# Side-chain replacements at a nanobody interface with VP5

The starting design is a 119-residue nanobody that sits against its target, VP5, mainly through CDR2 and CDR3. Structures and outcomes alike are computed, so every change in binding is a prediction rather than a measurement.

Target sequence: MMFNIYAVRDVKVGFQSITIQPNDPVAARSFESTVINSDSVLFTHAEDFSLYRLGTWDSDTGHIIPEEMPVLILEARSCLQGGKKHV

Starting nanobody: QVKLEESGGGLVQAGRSLRLSCAASEHTFSDYNMGWFRQAPGKERESVAVINVNVGITSYADSVKGRFTISRDNAKKTLYLQMNSLKPEDTAVYYCAAKFPFLSGFDSWGQGTQVTVSS

This is the structural model for those sequences.
């Protein structure tokens, strides 16, 4: 089964914790929930954090295909610009 | 923080089975990666089983592979651990834990439930 590989980039530290998600829309929605609901630095310092896709992973073969360059998916501050922590 | 409450622990003979449950109190339950951890007396807490949100991929400690199964029910906001073929070395306090996927560590924990396996 094919999955996408993501990481959160902190402009002050670099890329953090690799994770897998099924596709960009699901990863973006899950990242937004993390930013809004976790009471973490992703909320309090959102201007420093962004979500990137690093490549793909086949869970059946273990094969990894990296992106030539990390692809920006979503900035954490964009998750906060349109509204409140909840509706 | 999500509130987590474990249940289903107890005293059981080796070779038998138990099922642990972990009830969550928040509507955001389906956003969390969830896991079971355990701590035996005098030992460090160790990961037993983890289930990833969105992809449903599970991982297990080598010592429990083939015997334990993690599962979740989003409608009931409940995480399960089915423990088969229990051994005395499985004796521990078992903890339910949760984290959002893009954070580095589990930050929400239950109070724990004791599992004691007699030989």
């Amino acid at each position: 089964m094919m999955f996408n590989i993501y990481a959160v980039r902190d402009v002050k530290v670099g890329f953090q914790s690799i994770t897998i998600q099924p596709n960009d829309p699901v990863a973006a929605r899950s990242f937004e929930s993390t930013v809004i609901n976790s009471d973490s630095v992703l909320f309090t310092h959102a201007e420093d954090f962004s979500l990137y896709r690093l490549g793909t992973w086949d869970s059946d073969t273990g094969h990894i295909i990296p992106e030539e360059m990390p692809v920006l998916i979503l900035e954490a501050r964009s998750c906060l610009q349109g509204g409140k922590k909840h509706v | 923080q999500v509130k987590l409450e474990e249940s289903g622990g107890g005293l059981v003979q080796a070779g038998r089975s138990l099922r642990l449950s972990c009830a969550a109190s928040e509507h955001t339950f389906s956003d969390y990666n969830m896991g079971w951890f355990r701590q035996a007396p005098g030992k460090e807490r160790e990961s037993v089983a983890v289930i990833n949100v969105n992809v449903g991929i599970t991982s297990y400690a080598d010592s429990v592979k083939g015997r334990f199964t993690i599962s979740r029910d989003n409608a009931k906001k409940t995480l399960y651990l089915q423990m088969n073929s229990l051994k005395p070395e499985d004796t521990a306090v078992y903890y339910c834990a949760a984290k959002f996927p893009f954070l580095s560590g589990f930050d929400s924990w239950g109070q724990g439930t004791q599992v004691t396996v007699s030989s």

Numbering is sequential along each chain, not by an antibody scheme, and residues belong to the binder unless assigned to the target. CDR2 lies across the target's strands, with Asn54 hydrogen-bonded to target Gln21. In CDR3, Phe100 rests on a target helix and Phe102 reaches between that helix and the strands. Each mutant is built from, and compared with, the best design so far, called the reference.

## The helix face and the CDR2 edge

The first mutant is F100R/G105S. Phe100 lies against target Ser33, Thr34, Asn37 and Ser38, while Gly105 has no lasting contact. When the pair is modeled, the complex is about as stable as before, and the reference stands. Arg100 hydrogen-bonds to target Ser33 and the Pro101 backbone to target Thr34, but Asp31 loses its bond to target Ser33. Gains and losses may cancel.

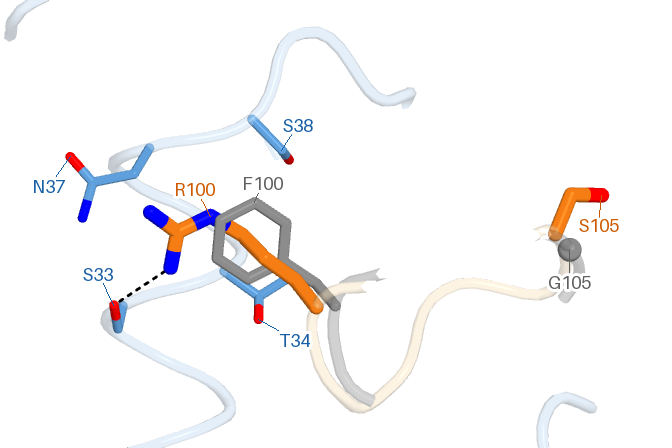
F100R/G105S beside target Ser33, Thr34, Asn37 and Ser38, with old side chains gray, new ones orange and target residues blue. Throughout, dashed lines are the polar contacts of just the one model drawn; the text follows the consensus of the predictions, so the two can differ.

D31N/N54F/L103I alters the hydrogen-bond partners of target Ser33 and Gln21, and a leucine touching target Thr34 and Ser40. This mutant is predicted to be by far the weaker binder. No reliable pose emerges, so the loss of polar bonds is only a possible cause.

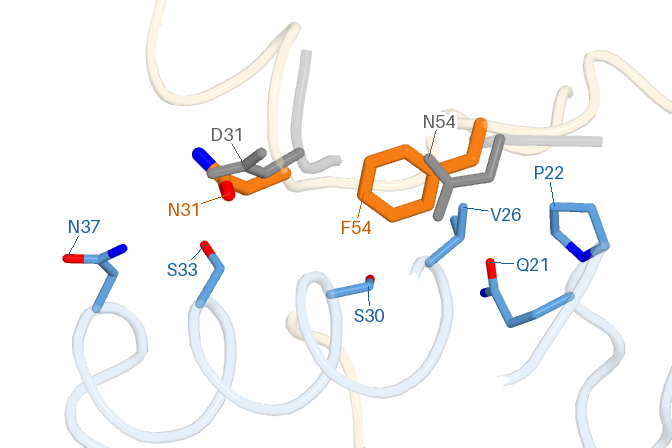
N54F and D31N overlaid on the reference pose, near target Gln21, Val26 and Ser33.

N54T/I57M/F100V changes Asn54 at target Gln21, Ile57 on target Phe3 and Trp57, and Phe100 on the helix. The binder bearing it is expected to engage VP5 much less tightly. Its placement is uncertain, though branched threonine and valine may lack the reach of the residues they replace.

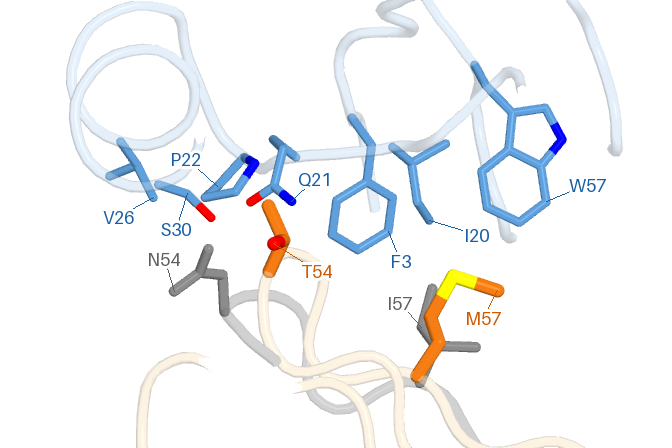
N54T and I57M overlaid on the reference pose, near target Phe3, Gln21 and Trp57.

N33D/F100R replaces Asn33, which makes no steady contact, and the helix-facing Phe100. Introducing it leaves predicted affinity essentially unchanged, and it is not kept. Arg100 again takes over target Ser33 from Asp31, which suggests an even trade. Asp33 finds no lasting partner.

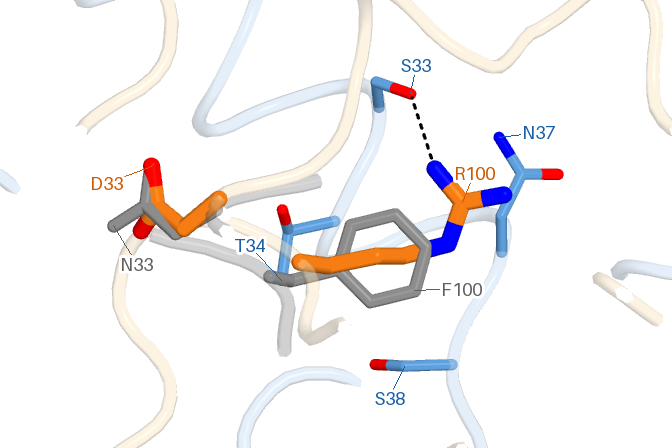
N33D/F100R with target Ser33, Thr34, Asn37 and Ser38.

N54K/F100L/L103F alters Asn54, which also rests on target Pro22 and Val26, and both Phe100 and Leu103 beside target Thr34. Under these replacements, the modeled interface becomes much weaker. There is no dependable pose to inspect, but a long, charged lysine may fit poorly where a compact amide sat.

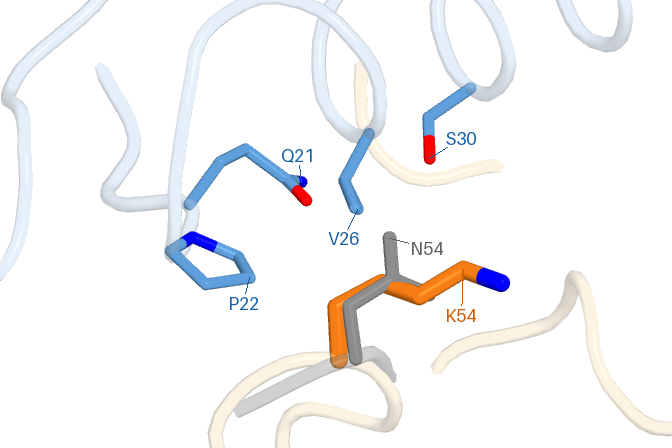
N54K with target Gln21, Pro22, Val26 and Ser30.

## The pocket between helix and strands

T28I/F100V/F102P changes Thr28, which grazes target Asn37, along with Phe100 on the helix and Phe102 among target Val8, Thr19, Phe31 and Leu51. When it is modeled, the complex is greatly destabilized and has no well-defined arrangement. Proline probably cannot fill this largely nonpolar pocket, and may also bend the loop.

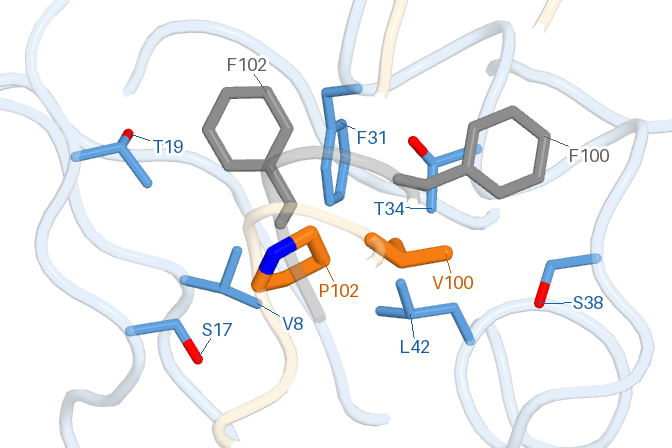
F102P and F100V with target Val8, Thr19, Phe31 and Thr34.

T28L/N54I/F102Y replaces Thr28 near target Asn37, Asn54 at target Gln21 and the pocket phenylalanine. The mutant is computed to bind far more weakly than the reference, and cannot be placed with confidence. Isoleucine lacks the amide's hydrogen-bonding groups and tyrosine adds a hydroxyl to nonpolar surroundings, so either could contribute.

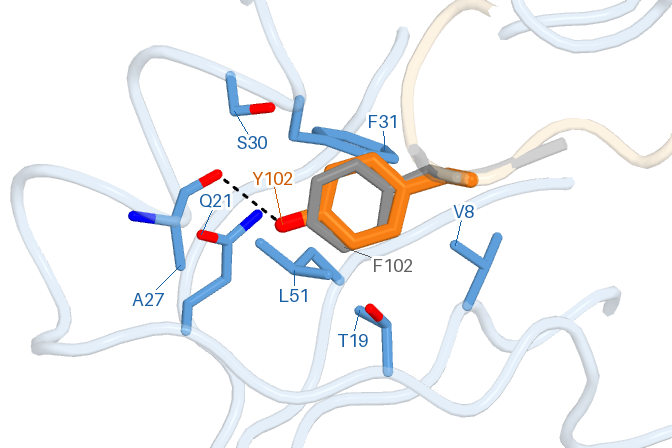
F102Y with target Val8, Thr19, Ala27, Phe31 and Leu51.

F100L/P101L/F102A rewrites the stretch from helix to pocket, including Pro101, which lightly brushes target Thr19, Gln21, Ser30 and Thr34. This binder is predicted to hold VP5 much less tightly. Its pose is unresolved, but alanine would leave the pocket mostly empty, and removing proline may loosen the loop.

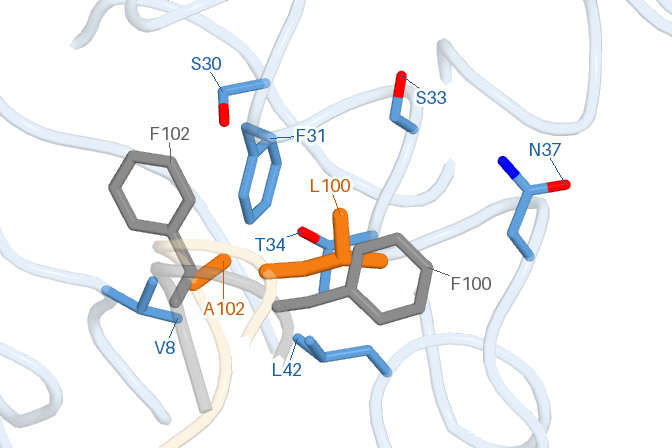
F102A and F100L with target Val8, Phe31, Thr34 and Asn37.

## The surface shared by CDR2 and CDR3

In V53E/L103S, the outgoing valine only skims target Gln21, while the leucine leans on target Thr34 and Ser40. Introducing the pair decreases predicted affinity. Glu53 makes only glancing contact with target Gln21 and Ser30, as does Ser103 with target Thr34 and Ser38. Lost leucine packing is a plausible cause, though the new charge may share the blame.

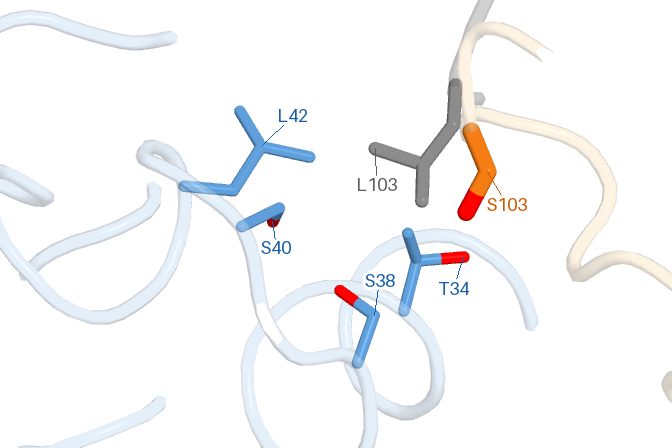
L103S with target Thr34, Ser38, Ser40 and Leu42.

V55T/S104P/G105S changes Val55 on target Phe3, Ile20 and Gln21, Ser104 just within reach of target Ser17, and the unengaged Gly105. Under these replacements, the predicted interface becomes stronger, and the mutant becomes the reference. Thr55 adds target Pro22 to its contacts, Asn52 bonds to the backbone of target Ile20, and Phe102 gains target Gln21 and Ala27. Asp31 lets go of target Ser33, and Leu103 of target Ser40. Threonine preserves valine's shape and proline may steady CDR3, but no single replacement can be credited.

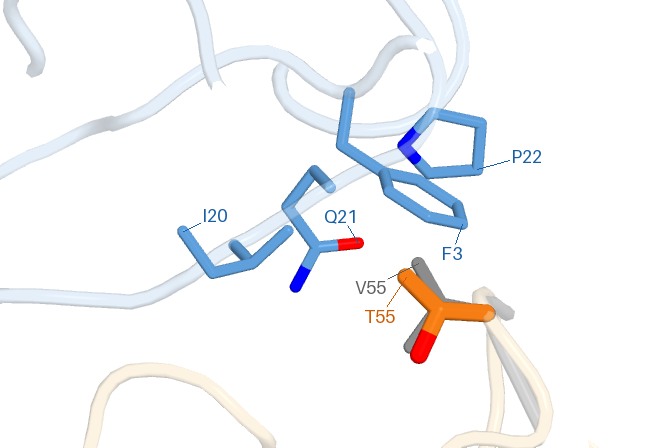
V55T with target Phe3, Ile20, Gln21 and Pro22.

F100D/F102S/L103F exchanges the rings on the helix and in the pocket, together with Leu103, now against target Thr34 and Ser38. Modeling gives a severely destabilized complex with no trustworthy pose. Small polar side chains probably cannot replace the buried aromatic surface.

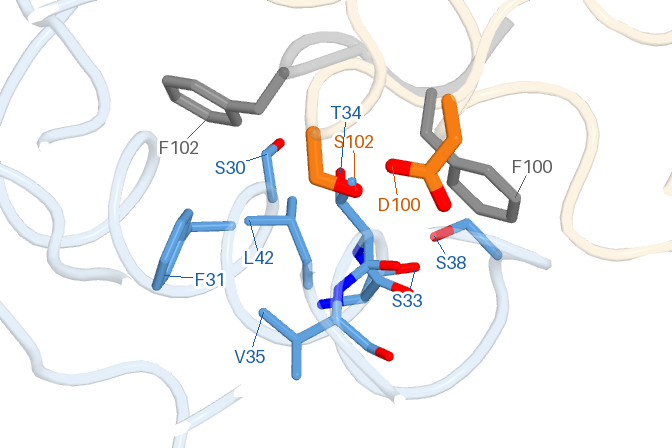
F102S and F100D overlaid on the reference pose, near target Ser30, Phe31, Ser33 and Thr34.

F102Y/L103Y puts tyrosine in place of both the pocket phenylalanine and the leucine beside target Thr34. The result is predicted to be much the weaker binder. Yet Tyr102 stays in the pocket, adding hydrogen bonds to target Ser17, Gln21 and the Ala27 backbone, and Tyr103 lies on target Thr34, Ser38 and Ser40. These contacts do not explain the loss, although stripping water from a hydroxyl can cost more than new bonds repay.

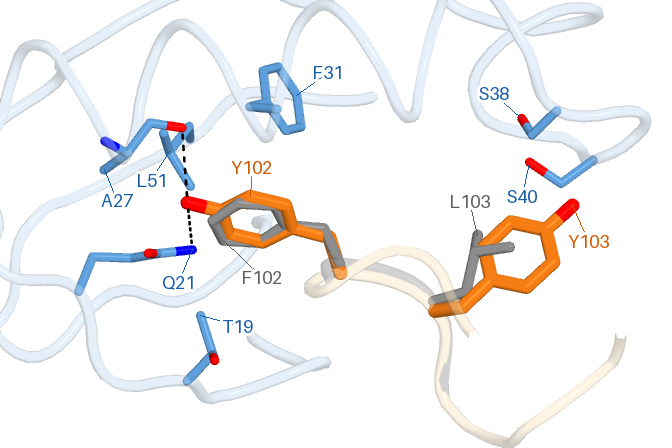
F102Y/L103Y with target Gln21, Ala27, Phe31, Ser38 and Ser40.

I57L/F100R alters Ile57, against target Phe3 and Trp57, and Phe100 on the helix. The binder bearing it is expected to engage VP5 more tightly, and both replacements are carried forward. Leu57 additionally reaches target Ile20, Arg100 bonds to target Ser33, and the Pro101 backbone bonds to target Thr34. Arginine seems suited to this polar face, but earlier mutants containing it brought no net gain, so the benefit may depend on Leu57 or on the changed background.

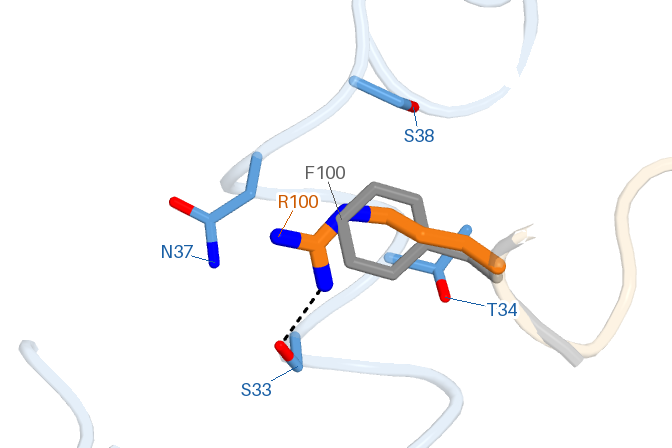
F100R with target Ser33, Thr34, Asn37 and Ser38.

L57M/F102L/L103R changes Leu57 on the strands, Phe102 in the pocket and Leu103, which now meets target Thr34 and Leu42. Introducing it sharply lowers computed affinity and leaves the pose in doubt. Leucine may underfill the pocket, and arginine would bring charge to a partly nonpolar patch.

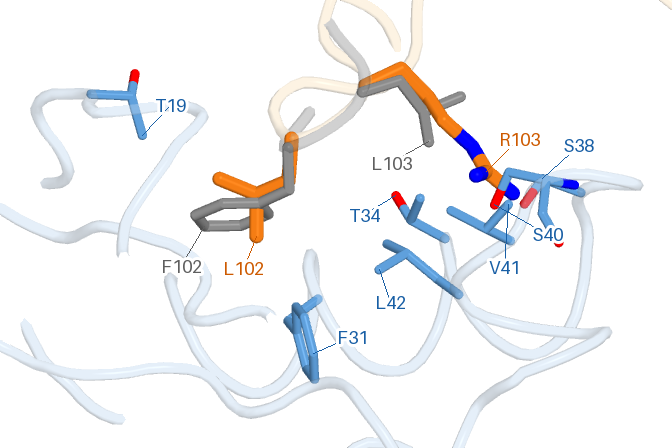
F102L and L103R overlaid on the reference pose, near target Phe31, Thr34 and Leu42.

N54Q/R100E/F102Y replaces Asn54, now bonded to target Gln21 and Ser30, Arg100 at target Ser33, and the pocket ring. The interface is predicted to become far weaker. No pose is secure enough to interpret, but the result fits the other mutants containing Tyr102.

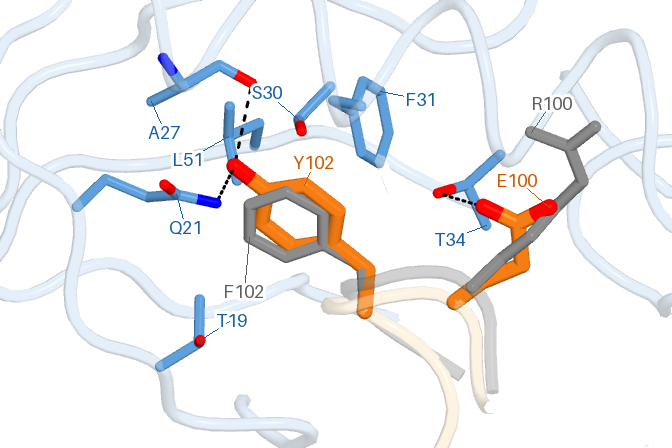
F102Y and R100E with target Thr19, Ala27, Phe31 and Thr34.

## The flanks of the site

N54F/R100N changes the side chains bonded to target Gln21 and Ser30 on one flank and target Ser33 on the other. When it is modeled, the complex is strongly destabilized, with no settled geometry. Keeping Phe102 is apparently not enough: Phe54 cannot make the amide's bonds, and Asn100 may be too short to stand in for arginine.

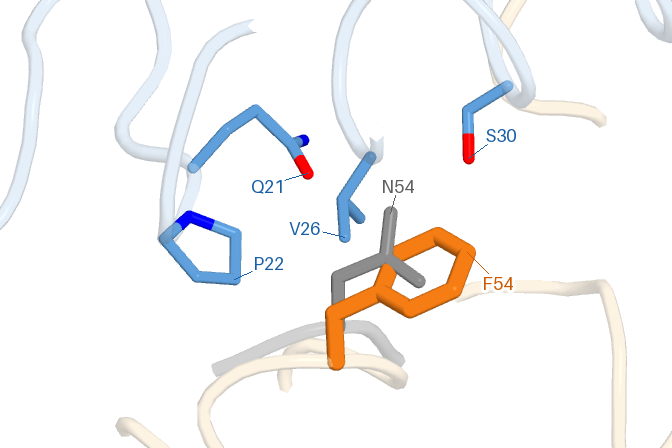
N54F overlaid on the reference pose, near target Gln21, Pro22, Val26 and Ser30.

N33D/P104E replaces Asn33, still without a steady partner, and Pro104, which grazes target Ser17. This mutant is predicted to be the stronger binder and becomes the reference. Glu104 lies against target Gln16 and hydrogen-bonds to both the side chain and backbone of target Ser17, as a carboxylate is well equipped to do. Asp33 remains unengaged, so Glu104 is the likelier contributor, though it is not tested alone.

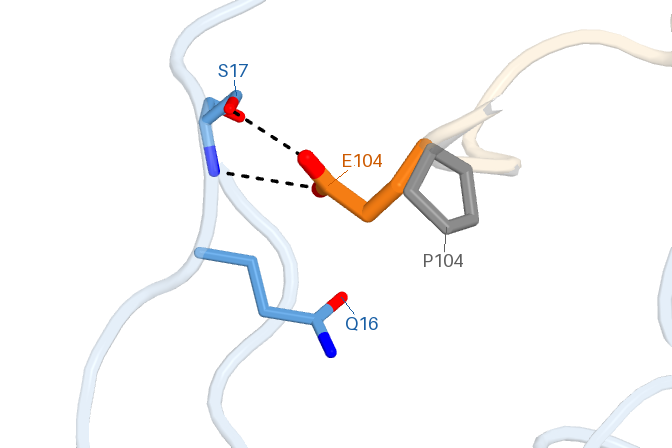
P104E with target Gln16 and Ser17.

N54D/R100Y/E104R alters the hydrogen-bond partners of target Gln21, Ser30, Ser33 and Ser17. The binder bearing it is computed to engage VP5 far less tightly. Asp54 keeps the bonds at its position but loses target Pro22, while Tyr100 and Arg104 touch the target without bonding. The Pro101 bond to target Thr34 also disappears. The thinner polar network probably matters, as may the new charge at position 54.

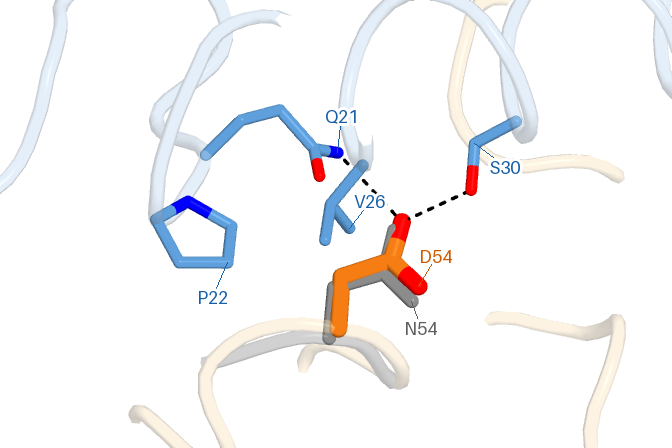
N54D with target Gln21, Pro22, Val26 and Ser30.

N54Q/L57M/E104Y changes Asn54 at target Gln21 and Ser30, Leu57 on target Phe3, Ile20 and Trp57, and Glu104 at target Gln16 and Ser17. Introducing it greatly decreases predicted affinity. Met57 keeps the same neighbors, but Gln54 forms no hydrogen bonds and Tyr104 hardly meets target Ser17. Lost polar contacts are again the likely reason.

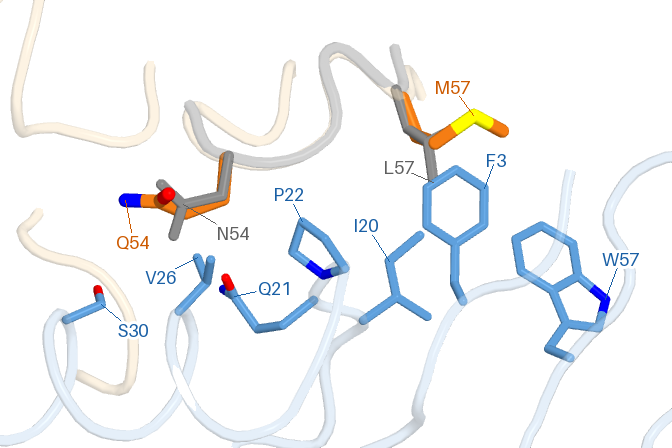
N54Q and L57M with target Phe3, Ile20, Gln21, Ser30 and Trp57.

## What VP5 asks of a binder

The best design overall carries N33D/V55T/I57L/F100R/S104E/G105S relative to the start. It is predicted to bind far better than the starting nanobody, and its interface is modeled with confidence.

Final nanobody: QVKLEESGGGLVQAGRSLRLSCAASEHTFSDYDMGWFRQAPGKERESVAVINVNTGLTSYADSVKGRFTISRDNAKKTLYLQMNSLKPEDTAVYYCAAKRPFLESFDSWGQGTQVTVSS

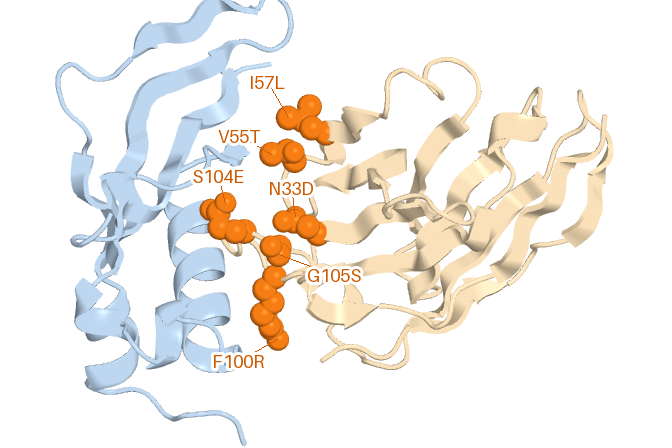
The whole final complex, with VP5 pale blue, the binder pale orange and side chains that differ from the start as orange spheres.

The predictions favor a nonpolar center bordered by well-placed hydrogen bonds. Phenylalanine at binder position 102 fills the pocket lined by target Val8, Phe31 and Leu51, and the short, neutral amide of Asn54 bridges target Gln21 and Ser30. Every mutant altering either position fares far worse, even with a close analog such as Tyr102 or Gln54, although other replacements always accompany the change.

Around these, the models favor a small branched residue at 55 and leucine at 57 over target Phe3 and Ile20, with leucine at 103 beside target Thr34 and Leu42. The preferred polar contacts join Arg100 to target Ser33 and Glu104 to target Ser17, supported by Asn52 and the Pro101 backbone. Binder positions 33 and 105 show no steady contact. The predictions argue against shrinking the pocket ring or making it polar, against bulk or charge at 54, and against trading the flanking hydrogen bonds for packing alone.